The target is tRNA(adenine(34)) deaminase from Alphaproteobacteria.

Target sequence: MTEHQDFMRQALTLGEAADKEGDMGVGAVIVRDGKVIGRGRNRMHSRRDPLIHAETDAIADACKALDTDDLSGSTLYTTMEPCPMCAGAMMNAKIGHWVLGGRFKAVGRRYGDYSVETFLKFVDANIEVTTGILPDECQALRNRYYARR

Starting binder sequence: NKEIKEEGIKIIDELMDLAIEGAEKFDAEEALKLVDELARLFPNSKEIQKILEEIKELIRKAAENKDDEEKFDELKDKLIDKLAELQTEVRNQ

Backbone model:
Amino acid sequence: MTEHQDFMRQALTLGEAADKEGDMGVGAVIVRDGKVIGRGRNRMHSRRDPLIHAETDAIADACKALDTDDLSGSTLYTTMEPCPMCAGAMMNAKIGHWVLGGRFKAVGRRYGDYSVETFLKFVDANIEVTTGILPDECQALRNRYYARR
Amino acid sequence: NKEIKEEGIKIIDELMDLAIEGAEKFDAEEALKLVDELARLFPNSKEIQKILEEIKELIRKAAENKDDEEKFDELKDKLIDKLAELQTEVRNQ
């Protein structure tokens, strides 16, 4: 199992916890220098807060643990393509490498023609994006949420 | 060995279910029993044993703080984080 798959697997387990709690099954981990520095999961329903996505939760976790607002040199692993809100938050945190499991195109577009790539082109950002890490498992987990609705 | 790995993952999922149930229903005795079962399945992994001791301490602290909603929720999150780490380690056995 590759290093990316290992970190995505940790994110998946956090997404499973979110799913068990009745939230959308999405998880994220932030890695710097080979070490997980932040963990997050969707908590929108359980915390009644539409701003708590896996990515924003992980950023808050890492920033609190390290007492910083700057996550430069880190990689964020997310089981699901970040929405426009989370993409902006990840840029604000200066996370330079984004590793994605599932994609909105593969599970039904929620944000029209939005993708991470179109967003990054629109804002003229130089961010490394890696895709296709455990995509079937990541998408299956997220789809359980919609199967219940 | 594959069977031991699969049993370990099943027990981790049971621990996750217990962690998620919240303070009112948190059964620390059952959770500690499941941790002991995992320790017996992987007796020679120093990394797994280290993670399991950390999980036991988190379970005990969560049980002691069932009346403090904020503190219990913080400990629950740490427990969930450690279970995610443990599952990855078990899968790599």
């Amino acid at each position: 199992m590759t290093e990316h798959q290992d970190f995505m697997r940790q994110a998946l387990t956090l997404g499973e916890a979110a799913d068990k709690e009745g939230d959308m099954g999405v998880g994220a981990v932030i890695v710097r220098d080979g070490k997980v520095i932040g963990r997050g999961r969707n908590r929108m329903h359980s915390r009644r807060d539409p701003l708590i996505h896996a990515e924003t939760d992980a950023i808050a976790d890492a920033c609190k643990a390290l007492d910083t607002d700057d996550l430069s040199g880190s990689t964020l692993y997310t089981t699901m393509e970040p929405c426009p809100m989370c993409a902006g938050a990840m840029m604000n945190a200066k996370i330079g490498h984004w590793v994605l499991g599932g994609r909105f195109k593969a599970v039904g577009r929620r944000y029209g023609d939005y993708s991470v790539e179109t967003f990054l082109k629109f804002v003229d950002a130089n961010i490394e994006v890696t895709t296709g890490i455990l995509p079937d498992e990541c998408q299956a987990l997220r789809n359980r949420y919609y199967a219940r609705r | 060995n594959k069977e031991i790995k699969e049993e370990g993952i099943k027990i981790i999922d049971e621990l996750m279910d217990l962690a998620i149930e919240g303070a009112e229903k948190f059964d620390a005795e059952e959770a500690l029993k499941l941790v002991d079962e995992l320790a017996r399945l992987f007796p020679n992994s120093k990394e797994i044993q280290k993670i399991l001791e950390e999980i036991k301490e988190l379970i005990r602290k969560a049980a002691e703080n069932k009346d403090d909603e904020e503190k219990f929720d913080e400990l629950k999150d740490k427990l969930i984080d450690k279970l995610a780490e443990l599952q990855t380690e078990v899968r790599n056995q």

All structures and changes in binding described here come from computer prediction, not from laboratory measurement.

What does D81L/A84V do in the binder's fourth helix? Computed binding goes down sharply. L81 still rests against the target's R39 but lacks aspartate's negative charge, while V84, like the alanine, sits on the target's T13 and L14. Elsewhere, binder T88 reaches target Q10 and binder M16 leaves target K20. Losing an acid beside an arginine may be costly, but this round cannot separate the substitutions.

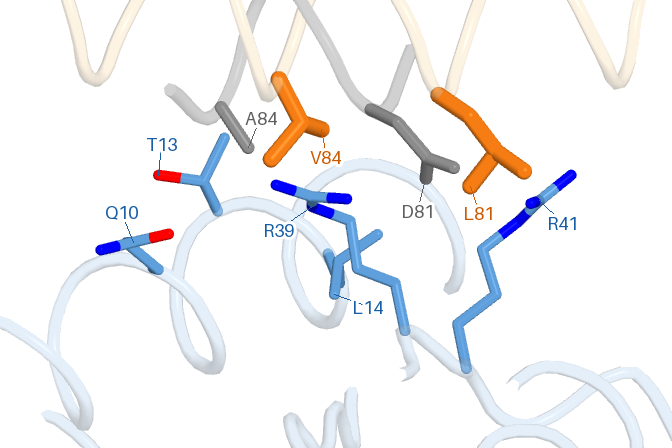
D81L/A84V beside target Q10, T13, L14, R39 and R41, with old side chains gray, new ones orange and target residues blue. In every panel, a dashed line is a polar contact in that particular model; the text goes by what most predictions agree on, which may be fewer bonds.

What if A84V comes with D13E, in the first helix, instead? The ranking is essentially unchanged. The salt bridge from binder D13 to target K20 fades to a faint contact, while V84 adds target Q10 to T13 and L14. Valine seems tolerable here, which points toward D81L in the previous loss, though opposing effects could be cancelling. The starting design remains the current lead.

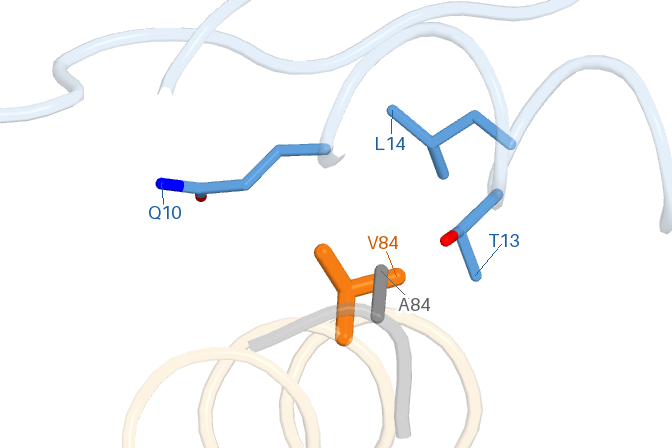
A84V with target Q10, T13 and L14.

How does M16L fare in the first helix? Predicted binding holds steady, and the substitution is not kept. Leucine preserves methionine's contact with target K20 and adds T13, but binder I20 slips off target A17 and binder D13 comes near the like-charged target E16. Either hydrophobic side chain appears to serve.

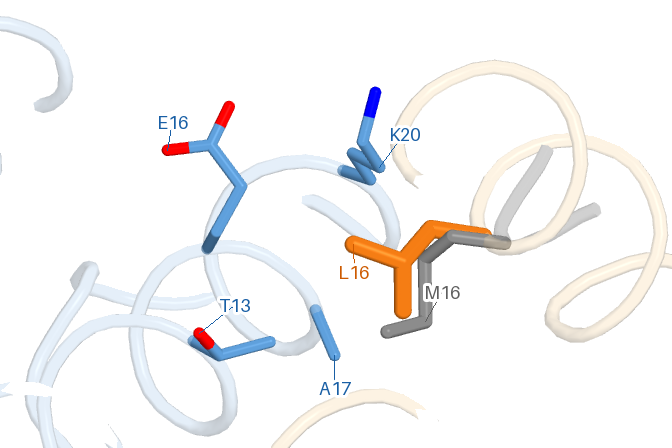
M16L with target T13, E16, A17 and K20.

What happens with D81S alone? It is inferior by the score. Serine still touches target R39 and removes a like-charge approach to target D61. That relief apparently does not make up for losing a negative charge next to the arginine.

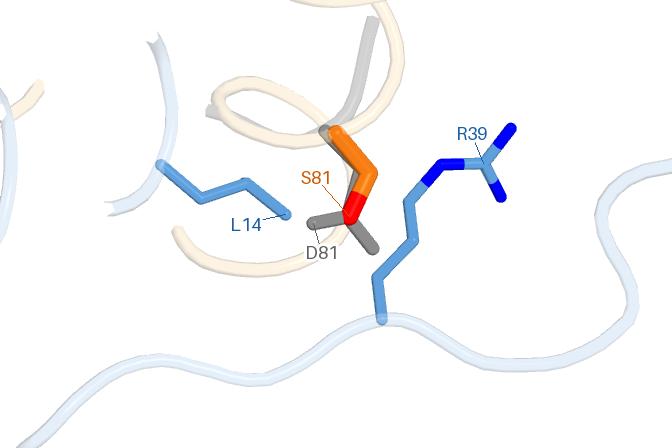
D81S with target L14 and R39.

And E53A/Q87V? This pair is predicted to boost binding and becomes the current lead. Binder position 53, in the third helix, has no lasting target contact before or after. In the fourth helix, Q87 lies against target T13 and hydrogen-bonds to it, whereas valine only grazes it. The contacts do not explain the gain, and neither substitution can be credited alone.

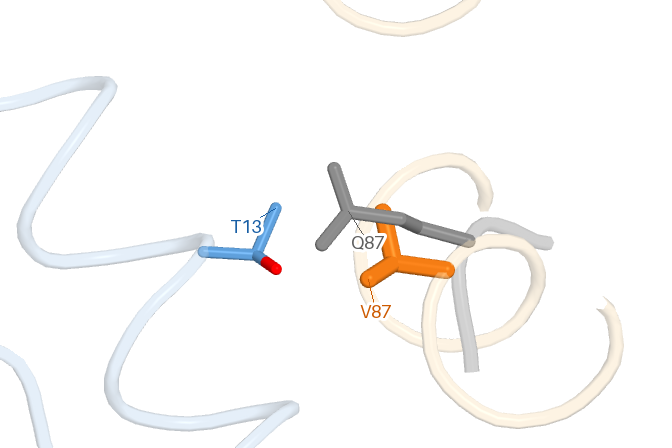
Q87V with target T13.

What does D77Y do in the fourth helix? It brings a large predicted loss, and the binder can no longer be placed with confidence. In the current lead, D77 forms salt bridges with target R41 and R43. A bulky, neutral ring probably suits this positive patch poorly.

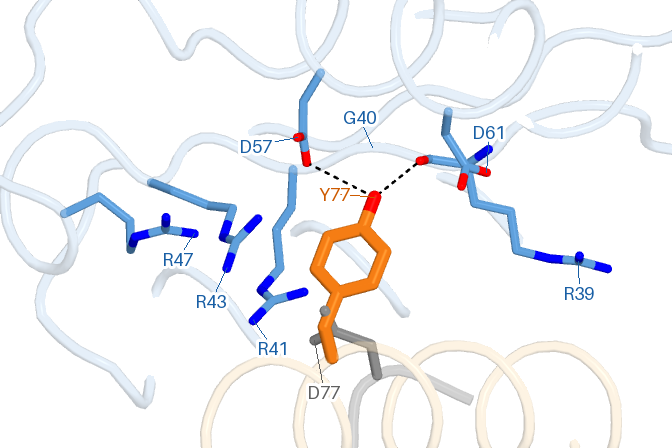
D77Y among target residues including R39, R41, R43 and R47.

How about L83V, on the same helix? It ranks far lower. Both side chains only brush target T13, but the surroundings shift: among other changes, binder M16 loses target K20 and binder I80 loses target A17. A shorter, β-branched residue may disturb the binder's own helix packing, and so act on the interface indirectly.

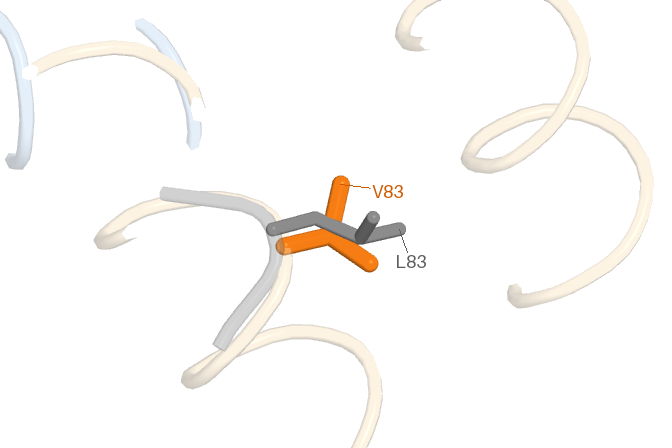
L83V, with no target residue near enough to be drawn.

What comes of D13P/V87Y? Computed binding falls steeply. Proline gives up binder D13's salt bridge to target K20 and may distort the first helix. Tyrosine, for all its size, makes no more than valine's glancing contact with target T13. Either or both could be responsible.

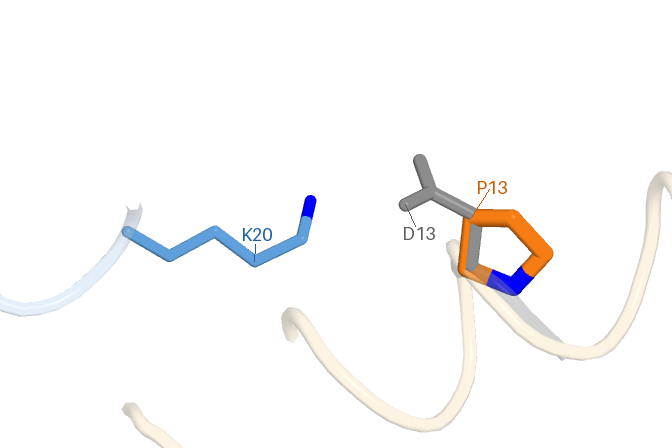
D13P with target K20.

What is the effect of D81E, which keeps the charge? The design ranks lower. Glutamate contacts target R39 as aspartate does, but its longer reach brings it near the negative target D61. Together with the serine result, this suggests that the position needs both a negative charge and a short side chain.

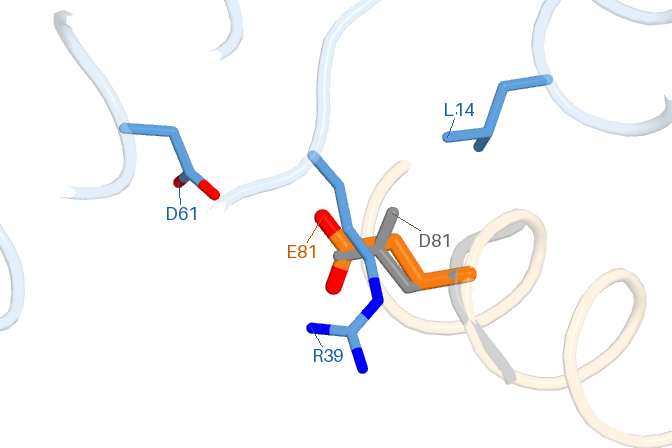
D81E with target L14, R39 and D61.

What about shortening another fourth-helix acid with E85D? This is predicted to diminish binding. E85 only skims target Q10 and R39, while aspartate forms a salt bridge with R39, so the contacts alone would suggest the opposite. Aspartate's weaker tendency to form helices is one possible cause.

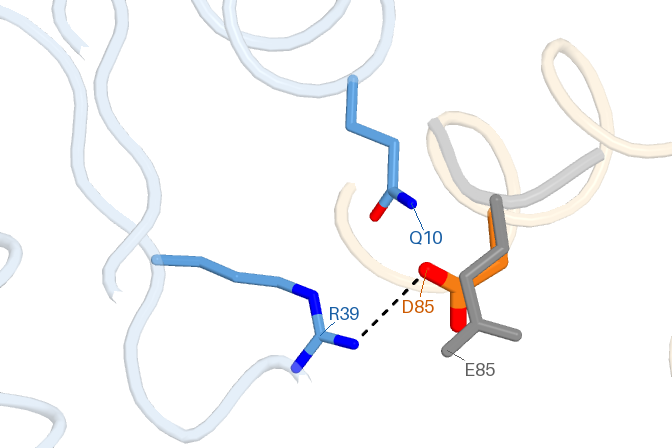
E85D with target Q10 and R39.

How does A84S/V87Q compare with the current lead? It is far inferior by the score. Serine keeps alanine's contacts with target T13 and L14 and hydrogen-bonds to the backbone of Q10. Glutamine restores its hydrogen bond to T13, while binder M16 loses target A17. The new bonds may not repay the cost of shielding polar groups from water, though each substitution's share is unknown.

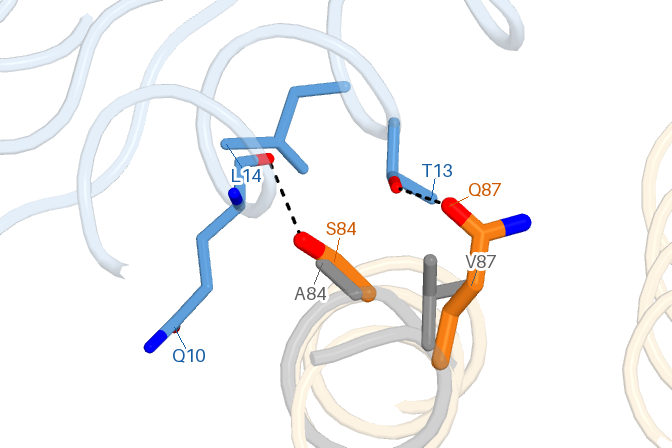
A84S/V87Q with target Q10, T13 and L14.

What follows from M16A/A84D? Computed binding drops a long way, leaving no reliable model of the complex. Alanine removes most of the side chain that binder M16 lays across target A17 and K20. Aspartate introduces a charge where A84 nestles against target Q10, T13 and L14. Both could plausibly harm this packing.

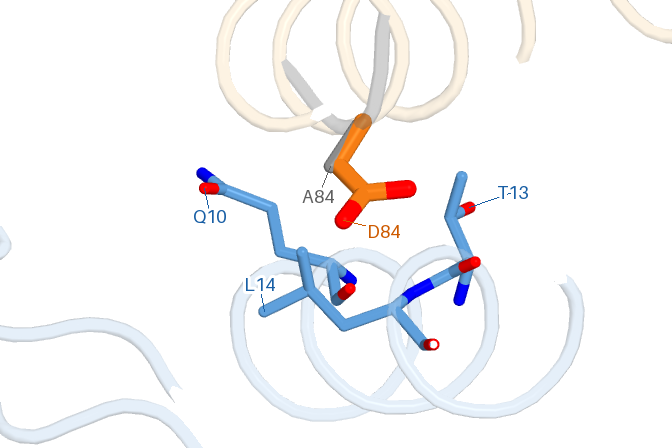
A84D, laid onto the earlier design's pose, with target Q10, T13 and L14.

What does R91H do near the end of the fourth helix? It gives a predicted gain and becomes the current lead. Binder R91 lies against target R9, placing positive charges side by side. Histidine, mostly neutral, keeps the contact and probably relieves the repulsion. Binder V87 now settles against R9 too.

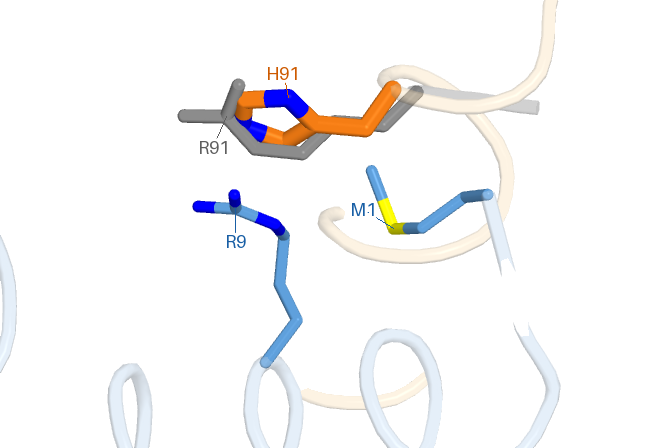
R91H with target M1 and R9.

And T88K, one helical turn earlier? The score hardly moves, so the substitution is dropped. Threonine touches target D6, and lysine extends to Q10 as well, but forms no salt bridge with D6. Its charge, near target R9, may offset the extra contact.

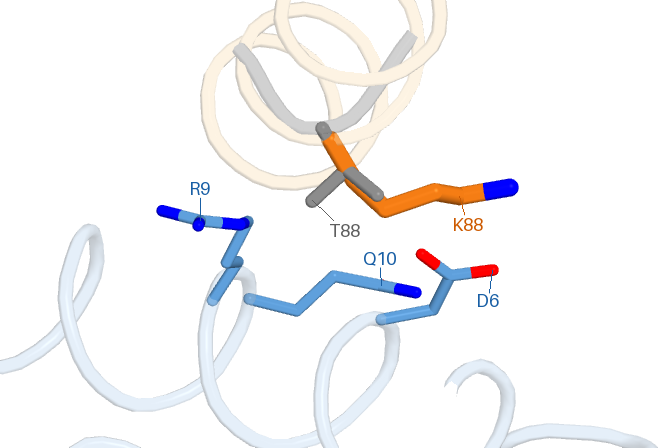
T88K with target D6, R9 and Q10.

Where does M16E/D77W rank? Far below the current lead, with no dependable binding pose. Glutamate puts a charge in place of binder M16's hydrophobic contact with target A17 and K20, and tryptophan removes D77's salt bridges to target R41 and R43. The result echoes D77Y, although M16E may contribute.

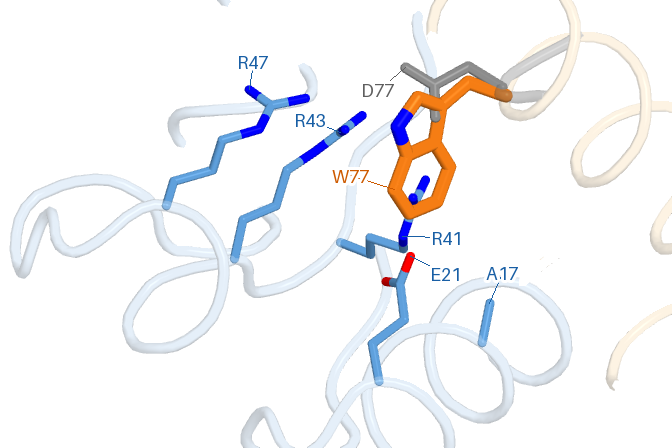
D77W, laid onto the earlier design's pose, with target A17, E21, R41, R43 and R47.

What happens with T88V? Computed binding goes up, and this design becomes the current lead. Valine has threonine's shape, with a methyl in place of the hydroxyl, and its contact spreads from target D6 to R9 and Q10. A compact nonpolar group seems to fit the carbon-rich stems of these side chains better than threonine or lysine does.

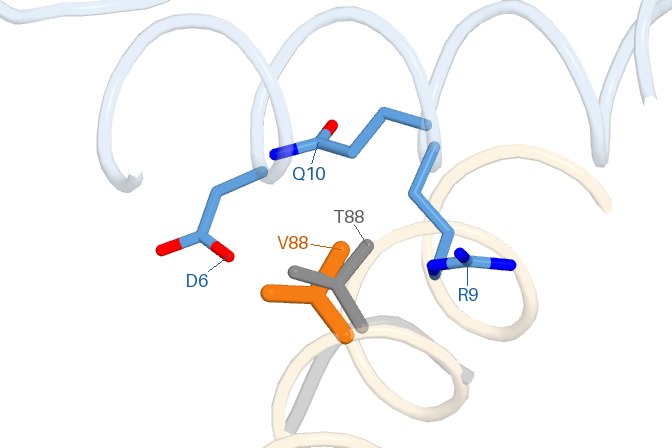
T88V with target D6, R9 and Q10.

How does I80W fare in the middle of the fourth helix? The predicted loss is large, and the binder's placement becomes uncertain. Isoleucine sits against the small target A17, where tryptophan's double ring is probably too big to fit.

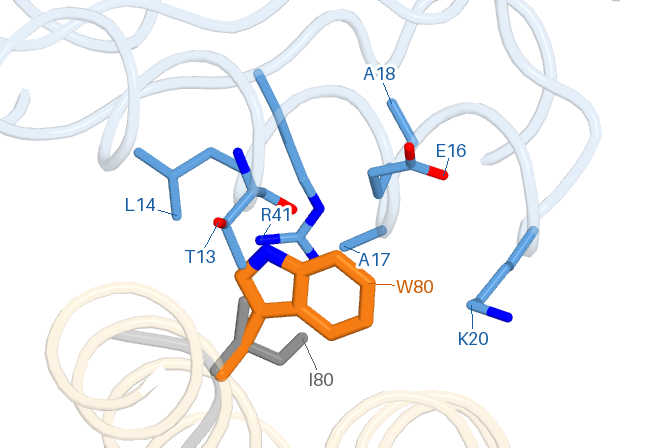
I80W, laid onto the earlier design's pose, among target residues including L14, A17, K20 and R41.

And I80L? It ranks level with the current lead and is not kept. Leucine rests on target A17 just as isoleucine does, while binder M16 picks up target T13 and E16. The site seems to accept either shape at this size.

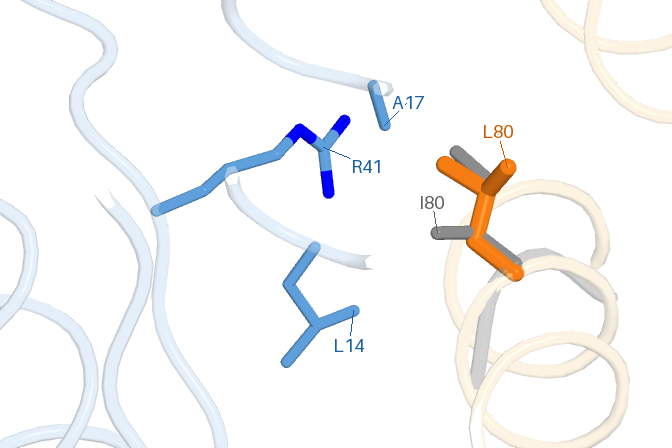
I80L with target L14, A17 and R41.

Which design is best overall? The one carrying E53A/Q87V/T88V/R91H, which ranks far higher than the starting binder and has a confidently modelled interface.

Its sequence is: NKEIKEEGIKIIDELMDLAIEGAEKFDAEEALKLVDELARLFPNSKEIQKILAEIKELIRKAAENKDDEEKFDELKDKLIDKLAELVVEVHNQ

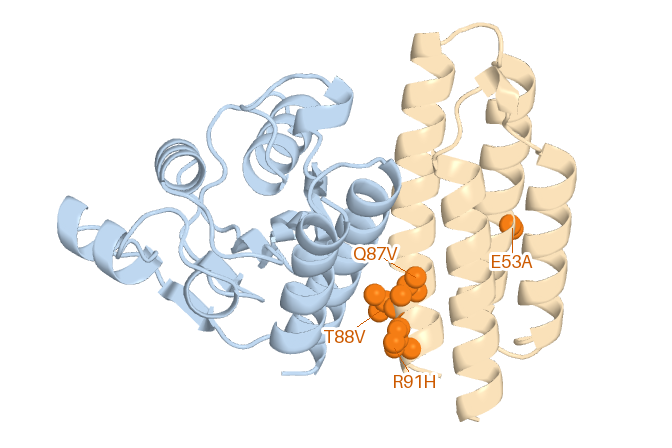
The whole final complex, with the target pale blue, the binder pale orange and the side chains that differ from the start as orange spheres.

What does this target want from a binder? The predictions favor a first and fourth helix that combine acids with compact hydrophobic side chains. Binder D77 bridges target R41 and R43, and D81 sits by R39, where aspartate outranks serine and glutamate. Binder E85 also bridges R39 in the best design and is preferred to aspartate. Binder D13 and D17 pair with target K20, and binder K76 with target E21, though D17 and K76 are never varied.

Along the target's first helix, the predictions favor methionine or leucine at binder position 16, isoleucine or leucine at 80, and a small nonpolar residue at 84, with leucine retained at 83 alongside. Near target D6, R9 and Q10, they favor valine at binder 88 and histidine at 91, which hydrogen-bonds to R9 in the best design. Valine at 87 also lies on R9, but its gain is seen only together with E53A.

They argue against large aromatics at 77 and 80, and against arginine facing target R9. Polar or charged residues at 16 and 84, and proline at 13, also look unfavorable, although these appear only in pairs of substitutions. An added hydrogen bond or salt bridge does not by itself ensure a predicted gain.